# Fitting an antibody to a DUF4351 domain

The target is a DUF4351 domain-containing protein from the cyanobacterium Synechococcus elongatus, and the sequence shown may be just one domain of it.

Target: MPYITSIERISREEGRQEGRAEGFQQGEVAVVLRLLNRRLGQLSPAQTAQIQGLALEQVEELSESLLDFESIADLENWFSRQ

The site spans a helix bearing Val29, Ala30, Leu33, Arg34 and Asn37, a loop from Gln42 to Ser44, and a second helix running from Pro45 through Gln52. The binder is an antibody Fv.

Starting design: VH: QVQLVQSGAEVVKPGASVKVSCKASGYTITDSFMHWVRQAPGQGLEWIGSIHIGYDLTNYAQKFQGRATLTVDTSISTAYMELSRLRSDDTAVYYCTRDPSPIPGGLGVWGKGTTVTVSS VL: DIVMTQTPLSLSVTPGQPASISCKSSQSLVRSGFGSFLSWYLQKPGQSPQSLIYKASNRASGVPDRFSGSGSGTDFTLKISRVEAEDVGVYYCGQNLQWPLTFGSGTKVEIK

Folding the sequences together gives this model.
Amino acid sequence: MPYITSIERISREEGRQEGRAEGFQQGEVAVVLRLLNRRLGQLSPAQTAQIQGLALEQVEELSESLLDFESIADLENWFSRQ
Amino acid sequence: QVQLVQSGAEVVKPGASVKVSCKASGYTITDSFMHWVRQAPGQGLEWIGSIHIGYDLTNYAQKFQGRATLTVDTSISTAYMELSRLRSDDTAVYYCTRDPSPIPGGLGVWGKGTTVTVSS
Amino acid sequence: DIVMTQTPLSLSVTPGQPASISCKSSQSLVRSGFGSFLSWYLQKPGQSPQSLIYKASNRASGVPDRFSGSGSGTDFTLKISRVEAEDVGVYYCGQNLQWPLTFGSGTKVEIK
């Protein structure tokens, strides 16, 4: 029997509170923000809000790009190309 | 309905610590920032710090760095602000306040405040 | 730190008349694509503050439409089209563009 992964379970649970597409976006944003804060340090309130407002496709692209970020400047450069 | 219920008034001596609680209901505490703001008698608003436990973010005003500790117990939907090494000028009403839901970027619902009096 | 300057420090307004409060920031509060990260709060006598306006011009839930916010960048205005007795209190602006969060010194509104 296939099992739901921990990531899939987390994403579904977080999505249930917000509804369908918005819940998946919010779950992905939560993961990305945790990673960015660990990697780059504390994000500003405006940077956090900007990431919360990204479309799901953009959040997915950010999740891949952040692996190469070394500073807040890299995040700001990424925002400028969006 | 979103509500923030704060713990009761505290009278403490200089040098002690206080831990103020803020129980959240009507929303999921992991979904938004909780901010802590204080107001000394007759004064304006002063930001202490903010926590978003879902994003693992905590920020403090420089004057409170090392004295203030913000935490959240998600199992009981309760945020805490602990302030150590209290002085007489820490006497104030301490508020918890949540970002406007669901739009981040401001202070929304406010608790009723917890009066902390530092008296020798 | 972003300094928030409110004027006037106090207003005495006849019931039914308009009121206007200015808030100026030491830096732009604009985030490209998101507008201005400026909020207004009201603290009625003996109460905790309550949110009135977020992102410069959006009324919080339950706030009457006689309250309106305007401005962008560094200059912001809160207007009350017809002041009522329940509008008495201290009004604060605050920015949440960057840490630390900062507030204006407040504007006390009274009715005679």

Numbering is sequential along each chain. Binder residues are marked heavy or light, and all others belong to the target. Every structure and binding outcome here is computed, and none has been measured. Each trial is compared with the template, the best design up to that point.

## Around CDR-L3 and CDR-H3

Problem: In trial 1, what does light Leu97→Arg do to a CDR-L3 residue whose backbone hydrogen-bonds to that of Ala46?

Solution: Predicted binding is weaker, and the mutation is dropped. The variant finds no reliable placement on the target. A long, charged side chain may sit poorly beside a small, nonpolar alanine.

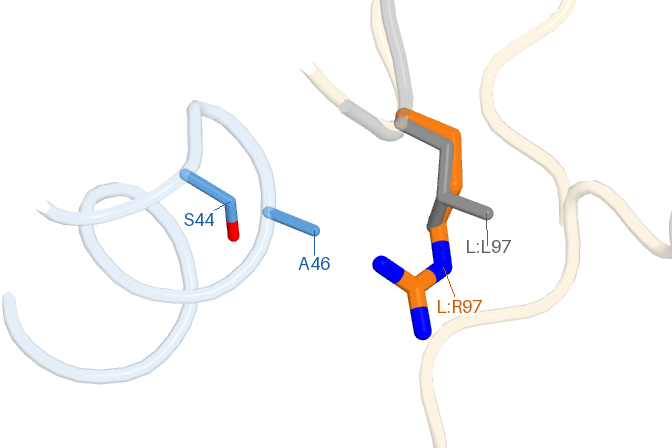
Light Leu97→Arg is overlaid on the template's pose near Ser44 and Ala46, with the old side chain gray, the new one orange and target residues blue. Throughout, dashed lines are the polar contacts of just the one model drawn; the text goes by what most predictions agree on, which may be fewer bonds.

Problem: Heavy Ile103, in CDR-H3, has no lasting contact with the target. What follows from heavy Ile103→Val in trial 2?

Solution: Predicted affinity rises, and this variant becomes the template. Valine makes no lasting contact either, so the contacts do not explain the gain.

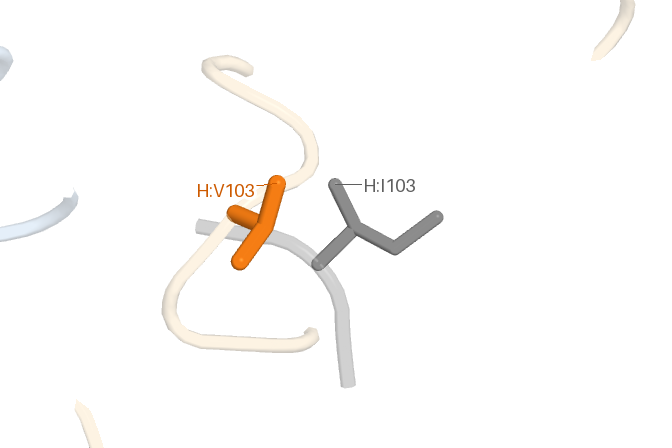
Heavy Ile103→Val is shown with the earlier binder overlaid on the variant's pose and no target residue near enough to draw.

Problem: How does light Leu97→Tyr, in trial 3, fare at the position that bonds to the Ala46 backbone?

Solution: It is predicted to impair binding and is not kept. Light Tyr97 makes a backbone hydrogen bond to Ser44 instead, light Asn96 takes over the bond to Ala46, and both light Asn96 and heavy Phe33 rest against Pro45. CDR-L3 seems to slip along the target into a less favorable register.

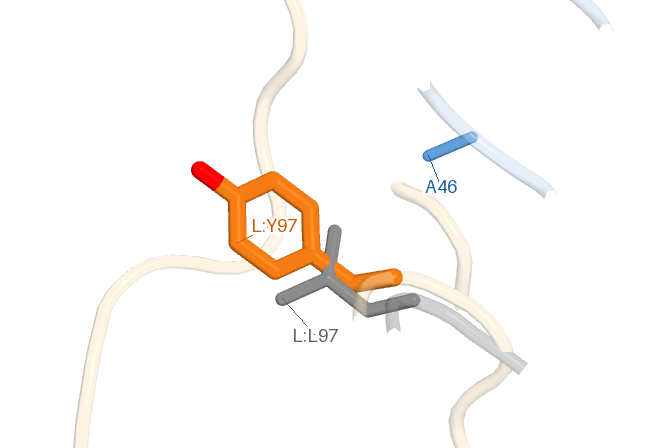
Light Leu97→Tyr is shown beside Ala46.

Problem: Trial 4 combines heavy Asp56→Leu/Pro102→Arg with light Leu97→Ile. The old residues meet Arg34, Gln52 and the Ala46 backbone, respectively. What happens?

Solution: Predicted affinity falls sharply, and the template stays. No dependable pose emerges. Removing an acid beside Arg34, replacing a rigid proline or adding a β-branched residue in CDR-L3 could each contribute.

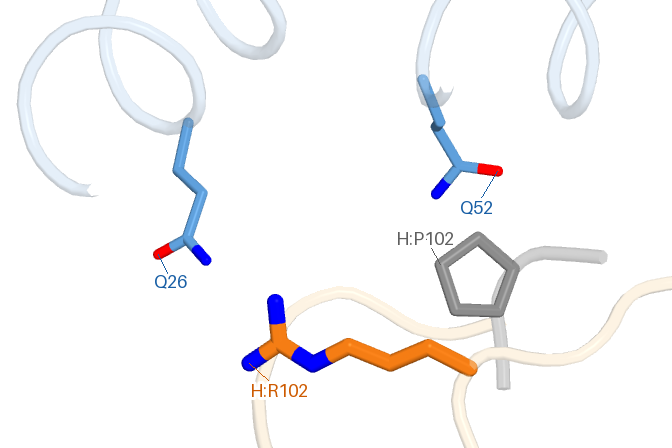
Heavy Pro102→Arg is overlaid on the template's pose near Gln26 and Gln52.

## Around CDR-H1 and CDR-H2

Problem: Heavy Phe33 lies against Thr48, and heavy Asp56 against Arg34. What comes of heavy Phe33→Thr/Asp56→Lys in trial 5?

Solution: The pair is predicted to destabilize the complex and is discarded. Neither new residue holds a contact. Heavy Tyr55 picks up Arg34 but loses Val29, Thr48 and its hydrogen bond to Gln52, while light Leu101 settles against Pro45. The smaller threonine may leave a gap, and lysine may repel Arg34.

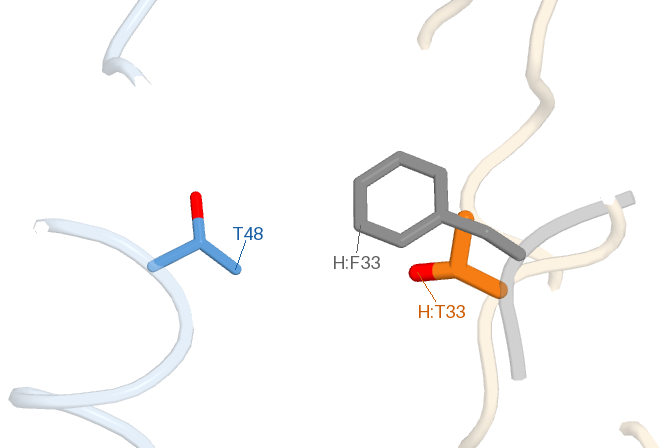
Heavy Phe33→Thr is shown beside Thr48.

Problem: Trial 6 makes heavy Phe33→Ser/Tyr55→Glu and light Leu97→Ile. Heavy Phe33 touches Thr48, and light Leu97 bonds to Ala46. Heavy Tyr55 covers Val29, Ala30, Leu33, Thr48 and Gln52, hydrogen-bonding to the last. How does the variant compare?

Solution: Predicted binding is much weaker, so nothing carries forward. The binder cannot be placed with confidence. A charge on the nonpolar patch around Leu33 is a plausible cost, though the other mutations may share the blame.

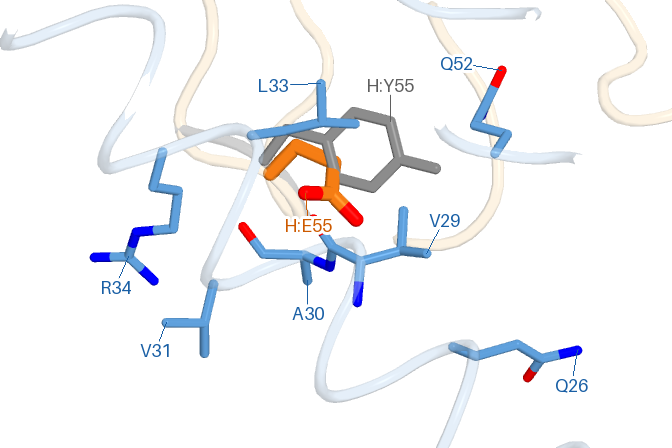
Heavy Tyr55→Glu is overlaid on the template's pose near Val29, Ala30, Leu33, Arg34 and Gln52.

Problem: Heavy Leu57 rests on Asn37, and light Gln98 grazes Ser44 and Pro45. What is the effect of heavy Leu57→Thr with light Gln98→Phe in trial 7?

Solution: The combination is predicted to impair binding severely and is set aside. Its pose is uncertain. Threonine may be too short to cover Asn37, or phenylalanine too bulky beside the target's loop.

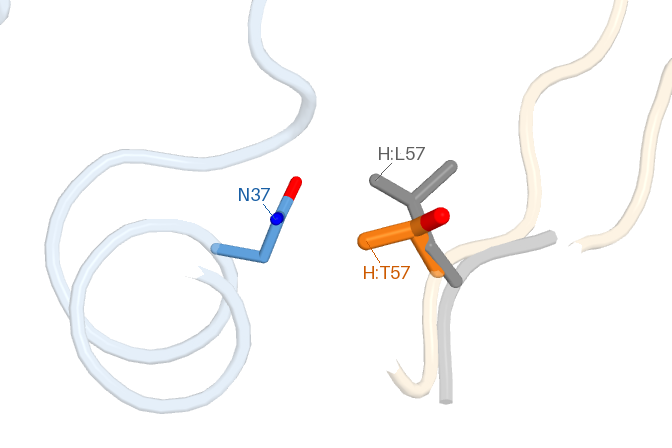
Heavy Leu57→Thr is shown beside Asn37.

Problem: Trial 8 tries heavy Leu57→Phe with light Phe37→Ile/Leu97→Gly. Heavy Leu57 meets Asn37, while both light residues meet Ala46. Which way does the prediction move?

Solution: Predicted affinity drops steeply, leaving the template in place. No convincing pose forms. Losing a ring and loosening the backbone around Ala46 could be responsible, as could crowding at Asn37.

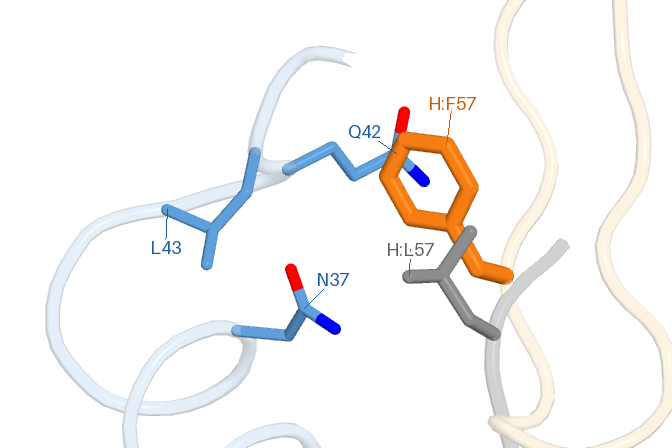
Heavy Leu57→Phe is shown with Asn37, Gln42 and Leu43.

Problem: In trial 9, heavy Tyr55→Leu/Asp56→Ser replaces the ring spanning Val29, Ala30, Leu33, Thr48 and Gln52, along with the acid beside Arg34. What results?

Solution: Predicted binding is about the same, and the template is retained. Heavy Leu55 touches only Ala30 and Leu33, and heavy Ser56 has no persistent partner. This suggests that nonpolar cover of that patch matters more than the hydrogen bond to Gln52.

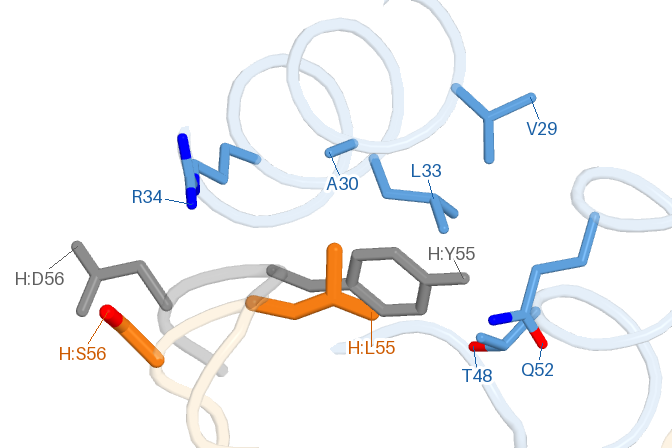
Heavy Tyr55→Leu/Asp56→Ser is shown with Val29, Ala30, Leu33, Arg34, Thr48 and Gln52.

Problem: Trial 10 joins heavy Leu57→Met to light Arg31→Ser/Leu101→Arg. Heavy Leu57 touches Asn37, and light Leu101 brushes Pro45. Light Arg31, in CDR-L1, lies on Ala46, hydrogen-bonds to Gln50 and forms a salt bridge with Glu76. What is the net effect?

Solution: Predicted affinity hardly moves, and the mutations are not adopted. Heavy Met57 still covers Asn37, light Ser31 keeps a hydrogen bond to Gln50, and light Arg101 makes no lasting contact. The salt bridge appears dispensable, unless another change offsets its loss.

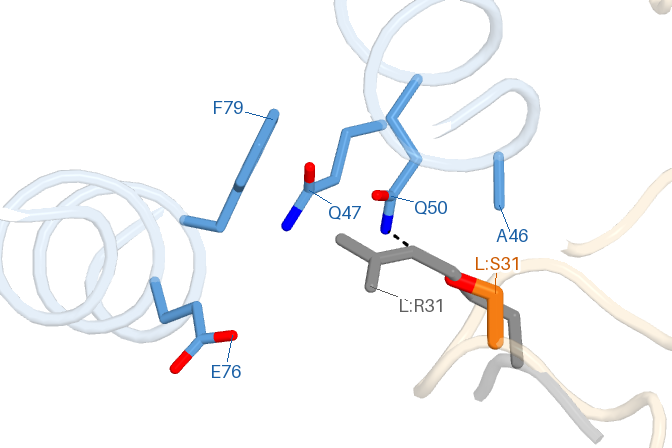
Light Arg31→Ser is shown with Ala46, Gln47, Gln50, Glu76 and Phe79.

Problem: What does heavy Leu57→Ile, alone in trial 11, do at the contact with Asn37?

Solution: It leaves predicted binding essentially unchanged, so leucine stays. Isoleucine rests on Asn37 too, suggesting that a nonpolar side chain of about this size suffices.

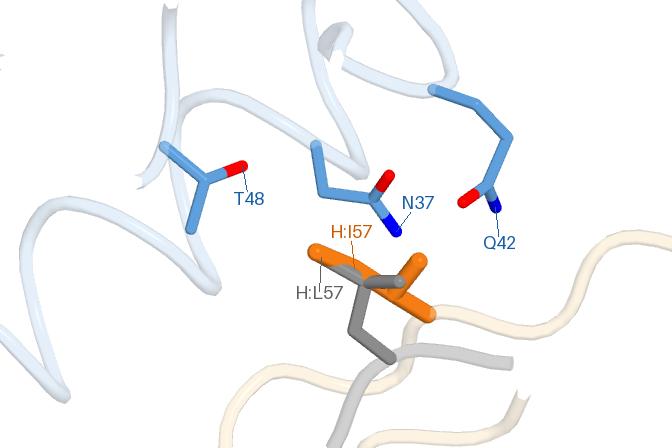
Heavy Leu57→Ile is shown with Asn37, Gln42 and Thr48.

## Around the Pro45–Gln52 helix

Problem: Light Arg31 reaches Ala46, Gln50 and Glu76, and light Leu97 bonds to the Ala46 backbone. How does light Arg31→Gln/Leu97→Tyr fare in trial 12?

Solution: The pair is predicted to stabilize the complex and enters the template. Light Gln31 lies on Ala46 and hydrogen-bonds to Gln50 and Glu76. Light Tyr97 keeps the backbone bond and also presses against Ala46, while light Phe34 gains contact with Ala49. The same tyrosine alone is unfavorable in trial 3, so the shorter, neutral glutamine may let it settle in register. Glutamine is not tested by itself.

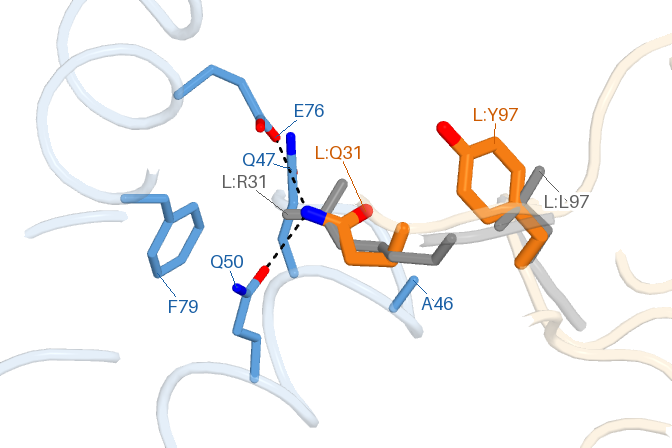
Light Arg31→Gln/Leu97→Tyr is shown with Ala46, Gln47, Gln50, Glu76 and Phe79.

Problem: Light Gln98 only skims Ser44 and Pro45. What does light Gln98→Asp do in trial 13?

Solution: Predicted affinity holds level, and glutamine remains. Aspartate skims the same residues, probably too loosely for its charge to matter.

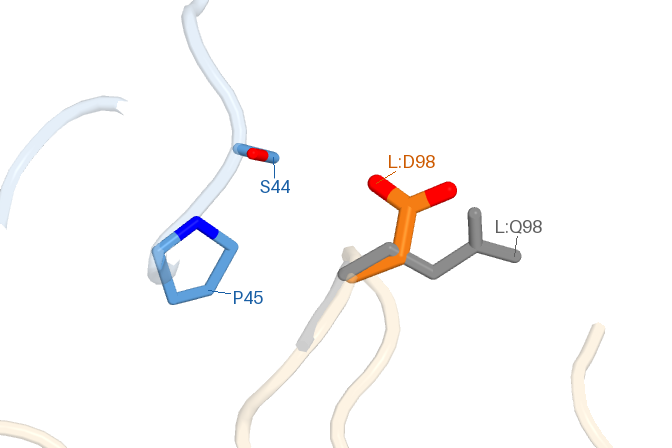
Light Gln98→Asp is shown with Ser44 and Pro45.

Problem: Light Phe37, in CDR-L1, lies across Ala46 and Ala49. What follows when trial 14 adds a hydroxyl through light Phe37→Tyr?

Solution: Predicted binding is far weaker, and phenylalanine is kept. The variant has no trustworthy pose. The ring probably fits closely against the alanines, leaving a hydroxyl neither room nor a hydrogen-bonding partner.

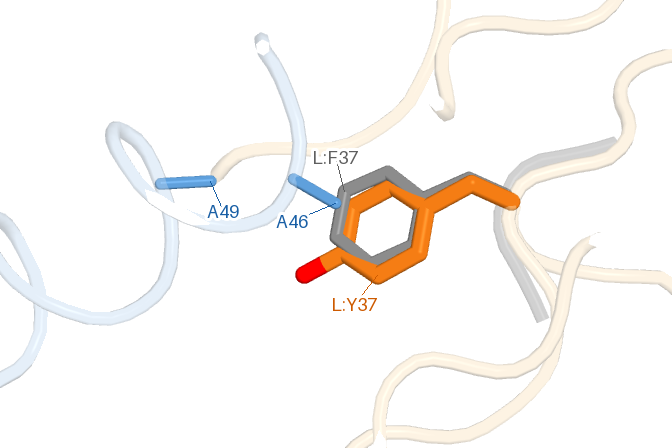
Light Phe37→Tyr is shown with Ala46 and Ala49.

Problem: Trial 15 makes heavy Pro104→Gly and light Phe34→Leu/Trp99→Tyr. Heavy Pro104 touches Ala49, and light Phe34 touches Ala49 and Gln50. Light Trp99 covers Gln42 and Pro45 and hydrogen-bonds to the Leu43 backbone. What do these smaller residues do?

Solution: Together they are predicted to improve binding, and they join the template. Light Leu34 and light Tyr99 preserve their predecessors' packing, but heavy Gly104 makes no lasting contact. The bond to Leu43 disappears, as does that between light Gln31 and Glu76. Less bulk may allow a better fit, but the contacts do not account for the gain, and no single mutation can be credited.

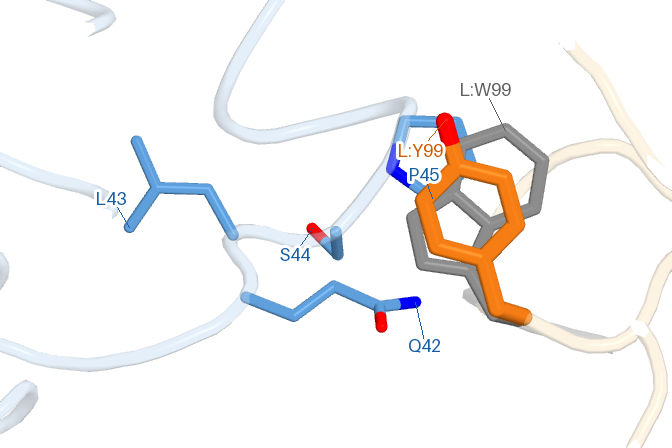
Light Trp99→Tyr is shown with Gln42, Leu43, Ser44 and Pro45.

Problem: With tyrosine now next door, light Gln98 still grazes Ser44 and Pro45. How does light Gln98→Asp behave in trial 16?

Solution: Again there is no appreciable change in predicted binding, and the template stands. Aspartate makes the same glancing contacts, as fits a position at the rim.

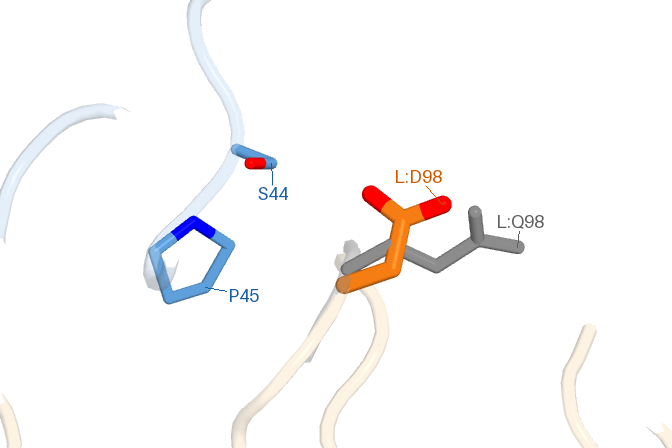
Light Gln98→Asp is shown beside Ser44 and Pro45.

Problem: Heavy Asp56 now just brushes Arg34, and the backbone of light Ser32 hydrogen-bonds to Gln50. What comes of heavy Asp56→Glu with light Ser32→Asp in trial 17?

Solution: They are predicted to destabilize the complex greatly and are dropped. Light Asp32 keeps the backbone bond, while heavy Glu56 has no steady partner. Heavy His52 gains a hydrogen bond to Gln52, and heavy Tyr55 stops packing against that residue. These modest shifts do not explain so large a loss, though the added charge in CDR-L1 may be costly.

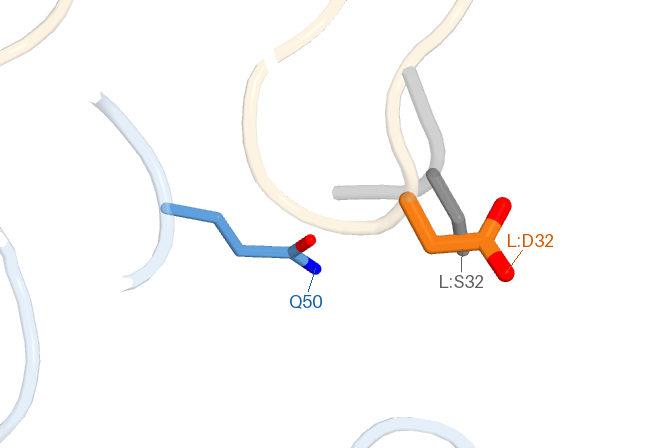
Light Ser32→Asp is shown beside Gln50.

Problem: Heavy Phe33 rests on Thr48, and light Asn96 grazes Pro45 and Ala46. What does trial 18 yield with heavy Phe33→Leu and light Asn96→Phe?

Solution: Predicted affinity falls, and neither mutation is kept. Heavy Leu33 loses Thr48, and light Phe96 still only grazes the helix, although heavy Asp56 gains a salt bridge with Arg34. The lost ring at heavy 33 may be the cause, but it is never changed alone.

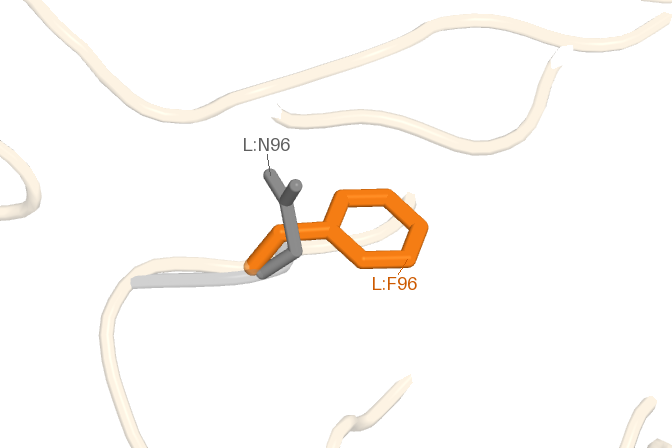
Light Asn96→Phe is shown with no target residue near enough to draw.

## The whole interface

The best design comes from trial 15 and carries heavy Ile103→Val/Pro104→Gly and light Arg31→Gln/Phe34→Leu/Leu97→Tyr/Trp99→Tyr. Its predicted binding is far stronger than the starting design's, with moderate confidence in the modelled interface.

Final design: VH: QVQLVQSGAEVVKPGASVKVSCKASGYTITDSFMHWVRQAPGQGLEWIGSIHIGYDLTNYAQKFQGRATLTVDTSISTAYMELSRLRSDDTAVYYCTRDPSPVGGGLGVWGKGTTVTVSS VL: DIVMTQTPLSLSVTPGQPASISCKSSQSLVQSGLGSFLSWYLQKPGQSPQSLIYKASNRASGVPDRFSGSGSGTDFTLKISRVEAEDVGVYYCGQNYQYPLTFGSGTKVEIK

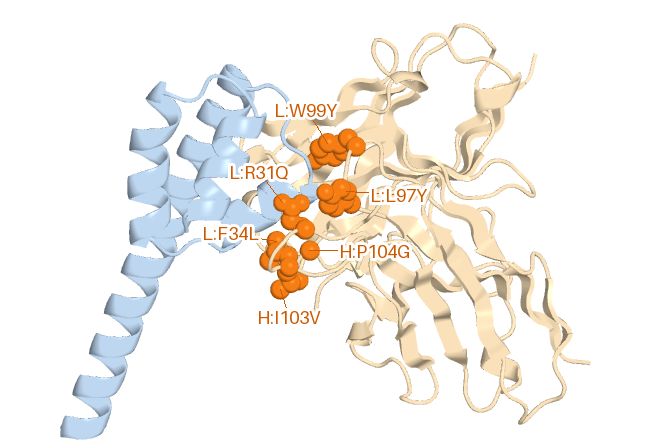
The final complex is shown with the target pale blue, the binder pale orange and the side chains that differ from the start as orange spheres.

The predictions favor mostly uncharged cover for the second helix and the loop before it. Light Phe37 lies over Ala46 and Ala49, light Leu34 over Ala49 and Gln50, and light Tyr99 over Gln42 and Pro45. Light Tyr97 packs and bonds at Ala46, and is favored when paired with light Gln31, which joins the light Ser32 backbone in hydrogen-bonding to Gln50.

On the heavy chain, they favor tyrosine or possibly leucine at 55 against Ala30 and Leu33, and leucine, isoleucine or methionine at 57 against Asn37. Heavy Phe33 on Thr48, heavy Asn59 on Gln42 and heavy Pro102 on Gln52 complete the interface, and valine is preferred to isoleucine at heavy 103.

The clearest things to avoid are tyrosine at light 37 and arginine at light 97. Replacing heavy Phe33 or placing an acid at heavy 55 or light 32 also looks unfavorable, though only on evidence from combined mutations. Salt bridges to Arg34 or Glu76 do not appear necessary for strong predicted binding.